# Reading the interface of a minibinder against a Lactococcus XRE family regulator

The starting design is an 87-residue helical minibinder that lays its second and third helices against a putative XRE family transcriptional regulator from Lactococcus. All structures and changes in binding described here are computed, not measured in the lab.

Target sequence: MTNETLPLKKHRLLHDLTQKQVAEKIGVSKEAVSNWERGLTFPTPPNIDKLCELYDTNYTLINFYPNIPFNGISKHLTT

Starting design: SEEEFKKVERTAKLIIKQAKNLMKELKKGVDDDLVKEGMRQANVLIKSIEEAIKEGDKESAEFYIMMLRFLVKELEEAKKIAEAQQQ

Structure prediction before any mutation:
């Protein structure tokens, strides 16, 4: 998490897609997409591959911890 | 192979134990919303690892272990900072 990354929601919005559209393109439920974006579950690697293909990105540019800033937990404590 | 999967199982047990012990200590000494969120995410990852192991899904388990290692490192650093601030 030392690299700048974007949450899944941001990647989706940059492509002007709804959660339902992503779900249909990936082959999962809309609820699965919503849960991933909220940090309640994590996508499996095959679904990550499909998301990367859909969003034209790679997994190192995705922040899977949407409620934690990209610069981490520890830096927060020192400021 | 079966040998590789058994190594993943052993690795999973070690990192999960490390994470749980760390979180027990953090709950006693740290009252910070981001630390609490980090612990919540660690618990989600632990559940995901355990499910991947049960399903025989080596690739998912390896990925979730990697994610948990990264989060544990952040939480260990947070623990050190909190301890230093109490002295």
């Amino acid at each position: 998490m030392t690299n700048e990354t974007l949450p899944l929601k941001k990647h989706r919005l940059l492509h002007d897609l709804t959660q339902k559209q992503v779900a249909e393109k990936i082959g999962v439920s809309k609820e699965a997409v919503s849960n991933w974006e909220r940090g309640l579950t994590f996508p499996t690697p095959p679904n990550i591959d499909k998301l990367c293909e859909l969003y034209d990105t790679n997994y190192t540019l995705i922040n899977f911890y949407p409620n934690i800033p990209f610069n981490g937990i520890s830096k927060h404590l020192t400021t | 192979s079966e040998e590789e999967f058994k190594k993943v199982e052993r690795t999973a047990k070690l990192i999960i134990k490390q994470a749980k012990n760390l979180m027990k200590e953090l709950k006693k000494g740290v009252d910070d919303d981001l630390v609490k969120e980090g612990m919540r995410q660690a618990n989600v990852l632990i559940k995901s690892i355990e499910e991947a192991i049960k399903e025989g899904d080596k690739e998912s388990a390896e990925f979730y272990i990697m994610m948990l290692r990264f989060l544990v490192k952040e939480l260990e650093e947070a623990k050190k900072i909190a301890e230093a601030q109490q002295q």

The site is mostly loops. In the middle, the binder's Gln41, Val44, Leu45, Tyr64 and Met67 gather around the target's Phe42, Phe64 and Tyr65. To one side, binder Glu59 and Phe63 cover target Pro45. To the other, binder Asp32, Leu34, Glu37 and the end of helix 3 follow the target from Asn67 to Thr78. Each design makes substitutions in the working design, the best one so far.

## 1. Binder Leu34 and Phe70

This design has phenylalanine in place of Leu34, which touches the target's Ile68, Pro69, Ile73 and His76, and methionine in place of Phe70, which has no persistent contact. Were the binder to take on both, predicted binding would be about the same, so neither is kept. Phe34 retains only Pro69 and His76, and Met70 stays clear of the target. Contacts are gained and lost around target Phe42, perhaps cancelling out.

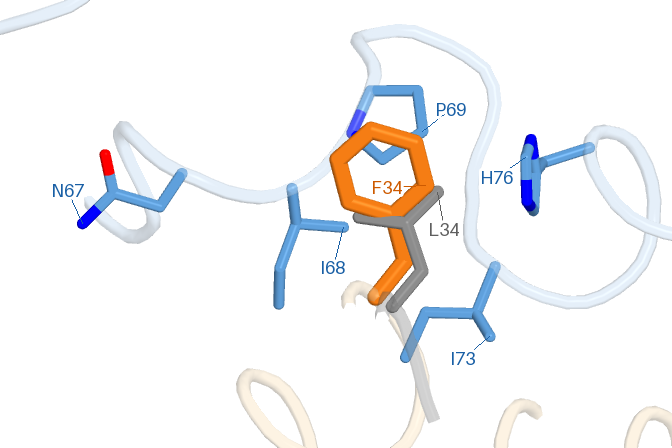
Phenylalanine in place of Leu34 near target Ile68, Pro69, Ile73 and His76, with the old side chain gray, the new one orange and target residues blue. Only one of the repeated predictions is pictured each time, with dashes for its possible hydrogen bonds; only those that persist from model to model count as bonds in the text.

## 2. Binder Arg40

Next comes histidine in place of Arg40, a helix 2 residue that brushes the target's Arg38, Gly39, Leu40 and Asn67. The predicted outcome is a loss of binding, and arginine stays. Histidine grazes only Gly39. Arginine's reach may matter, though such light contacts explain little.

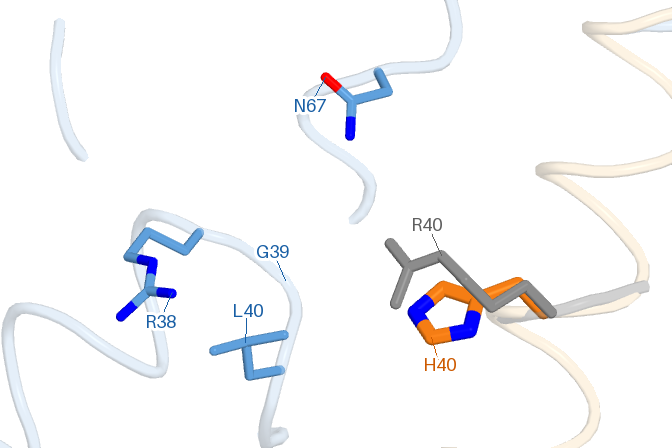
Histidine in place of Arg40, with target Arg38, Gly39, Leu40 and Asn67.

## 3. Binder Ala78

Here we have serine in place of Ala78, which lies on helix 3 in glancing contact with target Ile73, Ser74 and Leu77. With serine present, the target is predicted to be engaged about as well as before, and alanine is retained. Serine just reaches Ile73 and is probably small enough to disturb little.

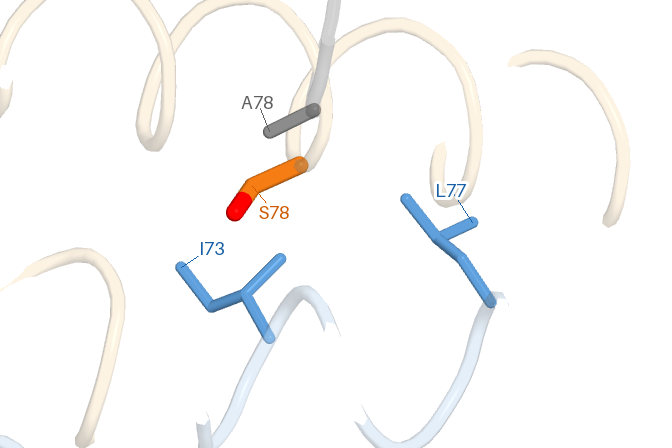
Serine in place of Ala78, with target Ile73 and Leu77.

## 4. Binder Glu74

This design puts lysine in place of Glu74, which hydrogen-bonds to the backbone of target Ile73 and Ser74 and to the Ser74 side chain. When lysine is introduced, modelled binding is essentially unchanged, so it is not adopted. Lysine forfeits those bonds and only skims target Phe70 and Ile73. The bonds may be worth little because water can satisfy the same groups.

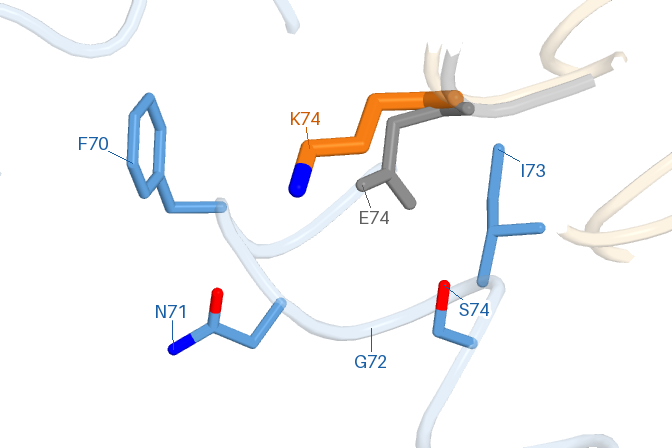
Lysine in place of Glu74, with the target stretch from Phe70 to Ser74.

## 5. Binder Met67

Now consider phenylalanine in place of Met67, which rests against target Phe42, Phe64 and Tyr65 and makes a backbone hydrogen bond to Tyr65. Were the binder to take this on, predicted binding would improve, and Phe67 enters the working design. The ring keeps those contacts and adds target Tyr59, while binder Tyr64 gives up its bonds to the target backbone. A broad, rigid ring probably fills this aromatic cluster better than a flexible methionine.

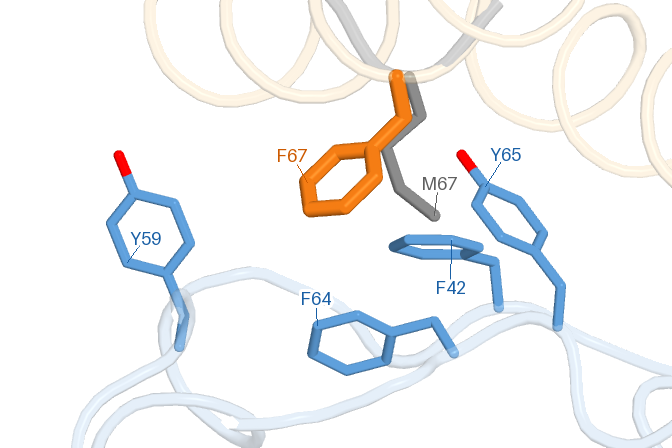
Phenylalanine in place of Met67, with target Phe42, Tyr59, Phe64 and Tyr65.

## 6. Binder Phe63

One helical turn away comes glutamine in place of Phe63, now in contact with target Pro45, Ile48 and Tyr59. The computed outcome is better engagement, and Gln63 is carried forward. Glutamine keeps the same neighbours and adds a hydrogen bond to Tyr59. Binder Phe67 now reaches target Ile48, and binder Tyr64 regains its bond to the Phe42 backbone. The slimmer side chain plausibly gives its neighbours room while offering the tyrosine a polar partner.

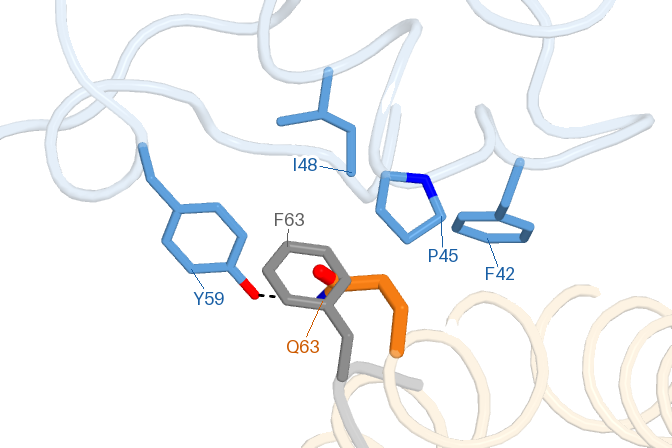
Glutamine in place of Phe63, with target Phe42, Pro45, Ile48 and Tyr59.

## 7. Binder Lys20 and Gln41

This design pairs arginine in place of Lys20, on helix 1 with no lasting target contact, and leucine in place of Gln41, which touches target Phe42 and Tyr65 and hydrogen-bonds to the Pro66 backbone. With both present, the target is predicted to be engaged better, and both join the working design. Arg20 remains outside the interface. Leu41 trades the hydrogen bond for contact with Gly39, Phe42, Tyr65, Pro66 and Ile68. Leucine suits that largely nonpolar patch, although the two substitutions are not tested separately.

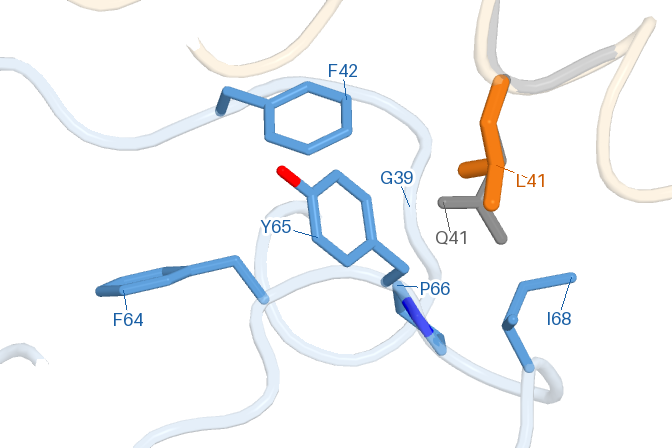
Leucine in place of Gln41, with target Gly39, Phe42, Tyr65, Pro66 and Ile68.

## 8. Binder Leu41 and Leu45

Here the substitutions are threonine in place of Leu41, on that same patch, and arginine in place of Leu45, which leans on target Phe42. When they are introduced, predicted binding is greatly weakened, and both leucines stay. The binder can no longer be placed reliably. A shorter side chain or a charge beside Phe42 could each be responsible.

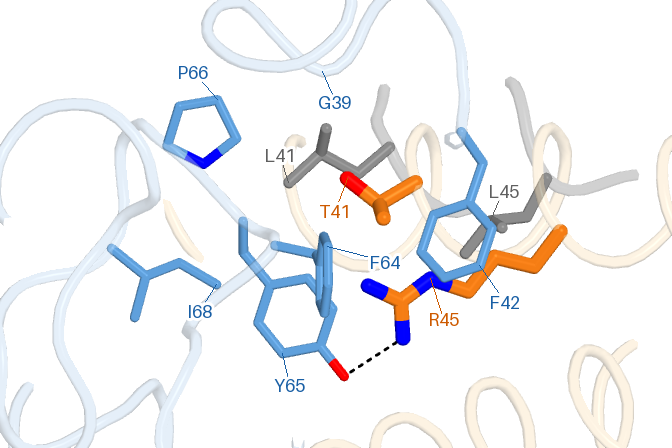
Threonine in place of Leu41 and arginine in place of Leu45, with target Gly39, Phe42, Tyr65 and Ile68.

## 9. Binder Leu41

This design has methionine in place of Leu41, whose contacts span the target's Gly39 and Ile68 loops. Were the binder to accept it, the expected result would be a loss of binding, so leucine remains. Methionine holds Phe42, Tyr65 and Ile68 but misses Gly39 and Pro66. Leucine's branched shape seems to count as well as its hydrophobicity.

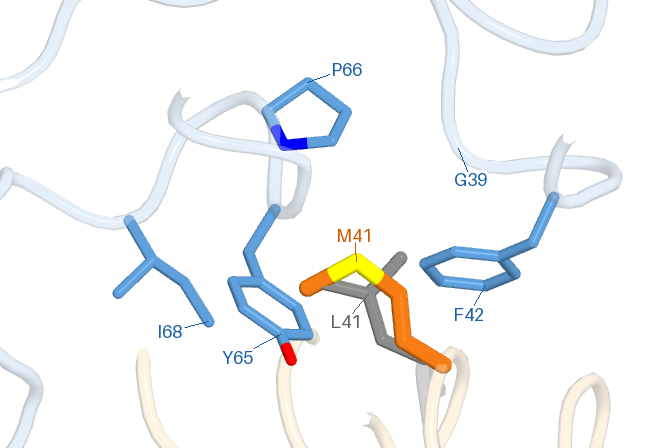
Methionine in place of Leu41, with target Gly39, Phe42, Tyr65, Pro66 and Ile68.

## 10. Binder Val44

Next is phenylalanine in place of Val44, which sits against target Phe42. The predicted outcome is a large loss of engagement, and valine is kept. No dependable bound arrangement emerges. The ring may simply be too big for the space between helix 2 and the target loop.

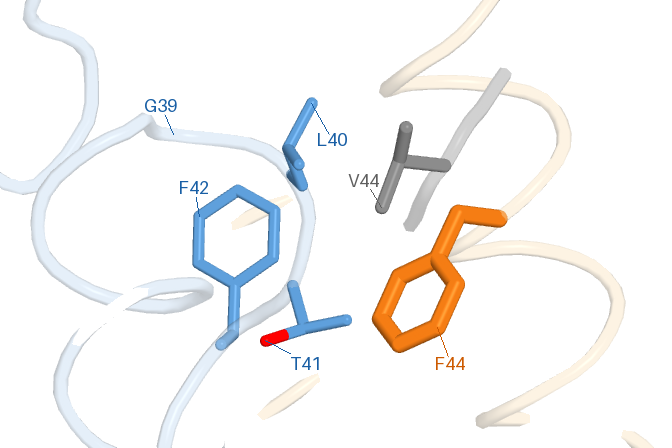
Phenylalanine in place of Val44, with target Gly39, Leu40, Thr41 and Phe42.

## 11. Binder Gln85

Near the binder's C-terminus comes tryptophan in place of Gln85, which hydrogen-bonds to the backbone of target Leu77. With tryptophan there, modelled engagement is about equal, and the working design stands. The indole only brushes Leu77 and Thr79, suggesting that this edge contributes little.

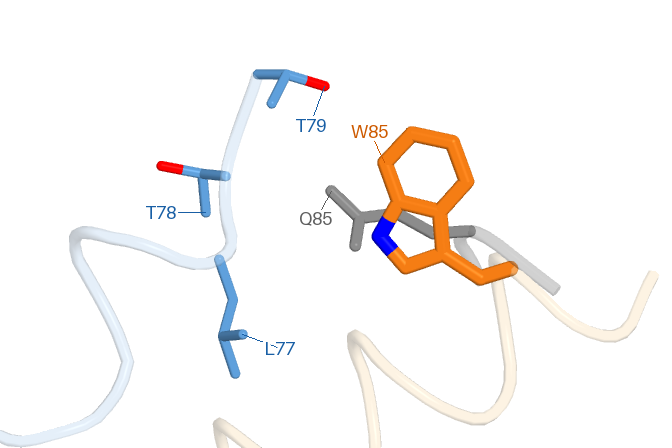
Tryptophan in place of Gln85, with target Leu77, Thr78 and Thr79.

## 12. Binder Glu37

This design puts lysine in place of Glu37, which hydrogen-bonds to target Asn67 and lies against it and Ile68. When lysine is introduced, predicted binding falls sharply, so glutamate stays. The position of the binder becomes uncertain. Lysine reverses the charge and cannot accept a hydrogen bond, which may undo the pairing with Asn67.

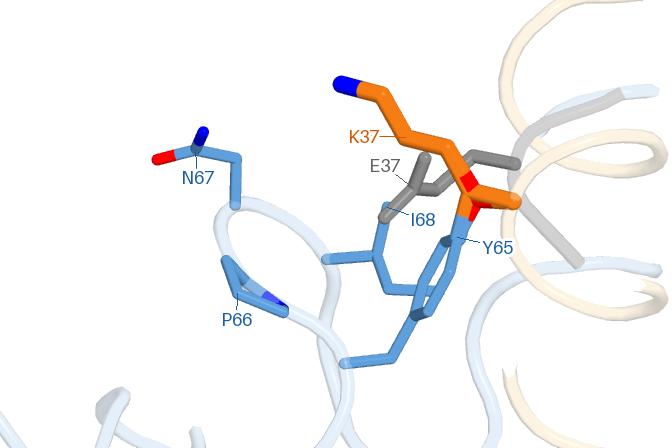
Lysine in place of Glu37, with target Tyr65, Pro66, Asn67 and Ile68.

## 13. Binder Ile81

Here we have valine in place of Ile81, which touches target Ser74, Leu77 and Thr78. Were the binder to make this exchange, computed binding would hardly change, and it is not carried forward. Valine loses Ser74 but keeps Leu77 and Thr78, apparently enough at the periphery.

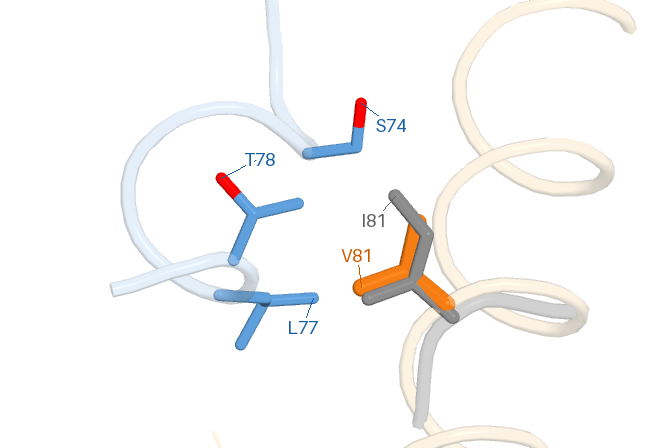
Valine in place of Ile81, with target Ser74, Leu77 and Thr78.

## 14. Binder Leu45 and Phe67

This design combines glutamate in place of Leu45, beside target Phe42, with isoleucine in place of Phe67, which meets target Phe42, Ile48, Tyr59, Phe64 and Tyr65. The predicted outcome is a large loss, and neither is kept. The complex has no trustworthy geometry. Burying a carboxylate and removing the central ring could both be costly, and their effects cannot be separated.

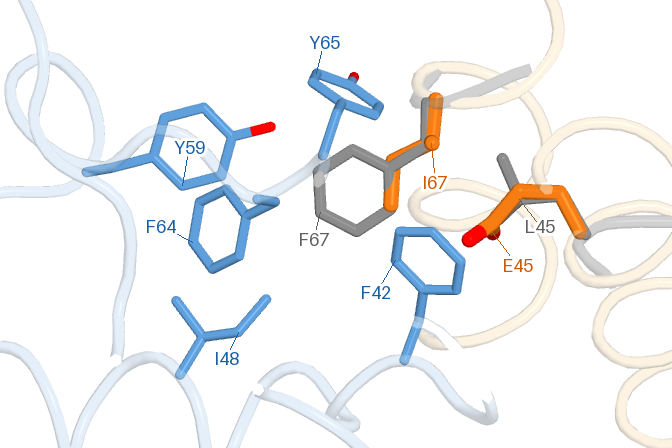
Glutamate in place of Leu45 and isoleucine in place of Phe67, laid onto the earlier design's pose, with target Phe42, Ile48, Tyr59, Phe64 and Tyr65.

## 15. Binder Ala78

Now comes lysine in place of Ala78, which still lightly touches target Ile73, Ser74 and Leu77. With lysine present, the target is predicted to be engaged far worse, and alanine remains. Lysine finds no stable partner, and binder Asp32 and Leu34 both lose target His76. Since serine was tolerated, a long, charged side chain probably displaces the target's C-terminal segment.

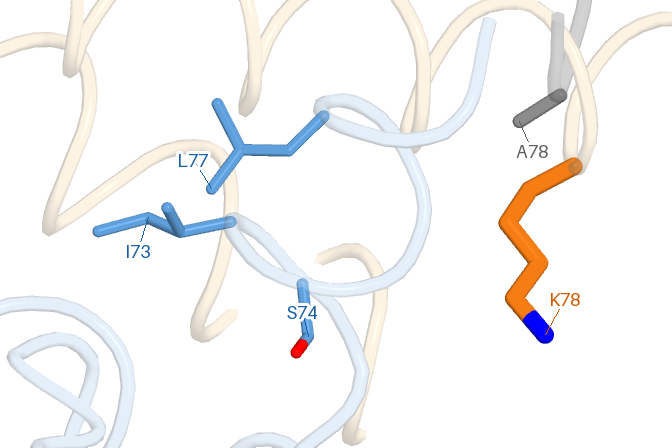
Lysine in place of Ala78, with target Ile73, Ser74 and Leu77.

## 16. Binder Leu41

This design has glutamate in place of Leu41, amid target Gly39, Phe42, Tyr65, Pro66 and Ile68. When it is introduced, modelled binding is much weaker, so leucine is retained. Glutamate keeps only Tyr65, and binder Arg40 loses a bond to the target's Arg38 backbone. A patch that accommodated neutral glutamine seems poorly able to house a charge.

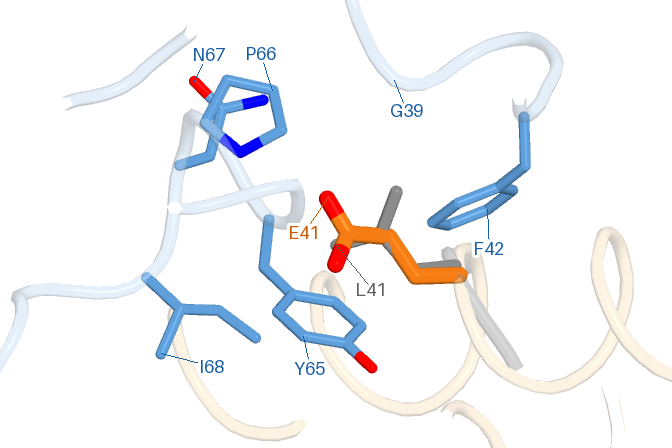
Glutamate in place of Leu41, with target Gly39, Phe42, Tyr65, Pro66 and Ile68.

## 17. Binder Tyr64

Next is isoleucine in place of Tyr64, which lies against target Phe42 and Pro43 and hydrogen-bonds to the Phe42 backbone. Were the binder to take it on, predicted binding would drop steeply, and tyrosine stays. No convincing placement is found. Isoleucine has neither the ring nor the hydroxyl, and either may be needed.

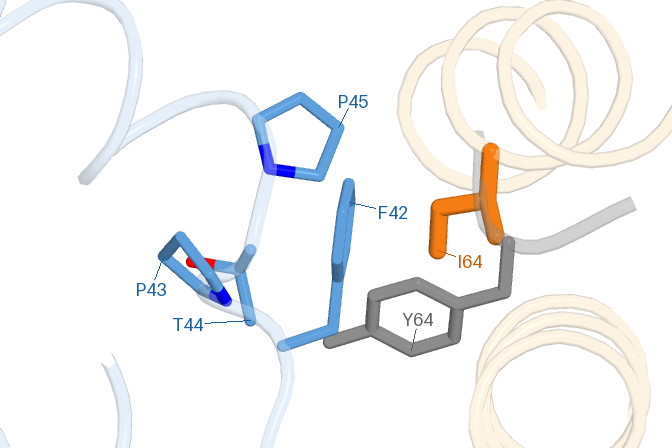
Isoleucine in place of Tyr64, with target Phe42, Pro43, Thr44 and Pro45.

## 18. Binder Val35

This design puts tyrosine in place of Val35, a helix 2 residue that only grazes target Ile73. The computed outcome is a large loss of binding, and valine is kept. The bound orientation is no longer well defined. So faint a contact does not explain this, though tyrosine might crowd the target or the binder's own helices.

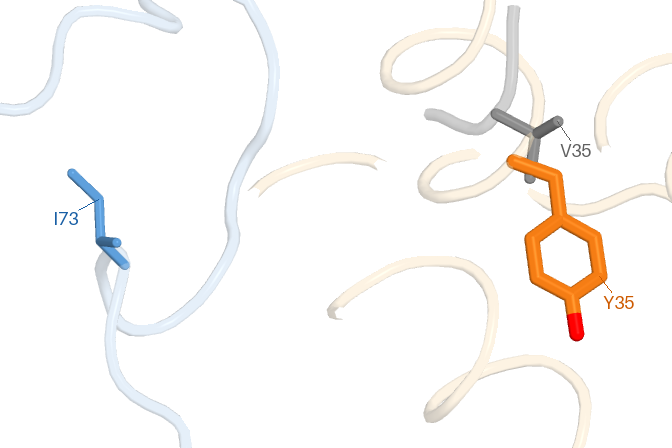
Tyrosine in place of Val35, with target Ile73.

## What the target wants

The best design overall is design 7, which carries Arg20, Leu41, Gln63 and Phe67. It is predicted to bind far better than the start, with a confidently modelled interface.

Final design: SEEEFKKVERTAKLIIKQARNLMKELKKGVDDDLVKEGMRLANVLIKSIEEAIKEGDKESAEQYIMFLRFLVKELEEAKKIAEAQQQ

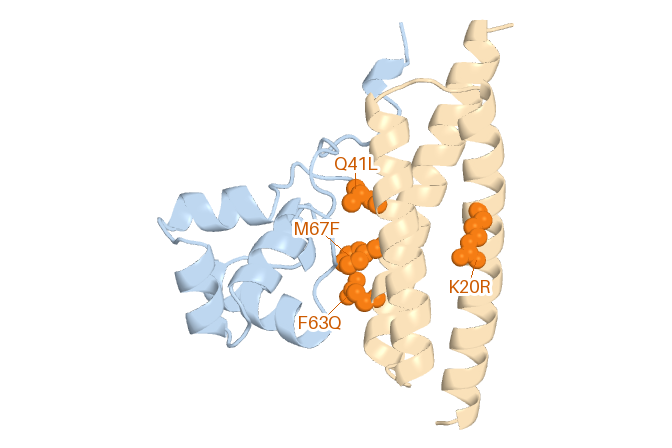
The final complex, with the target pale blue, the binder pale orange and side chains that differ from the start as orange spheres.

The predictions favor a close nonpolar fit around the target's Phe42, Phe64 and Tyr65. On the binder, that means phenylalanine at 67, tyrosine at 64, leucine rather than methionine or glutamate at 41, and a compact valine at 44. Leucine at 45 looks prudent, though it is only ever replaced alongside another residue.

Around this core, they favor glutamine at binder position 63 for target Tyr59, glutamate at 37 for target Asn67, and arginine at 40 for the backbone of target Arg38 and Gly39. Binder positions 74, 81 and 85 tolerate the substitutions tried. The things to avoid are charge in the nonpolar centre, charge reversal at binder position 37, and bulky side chains at 35, 44 and 78, where even a residue that hardly meets the target may need to stay small.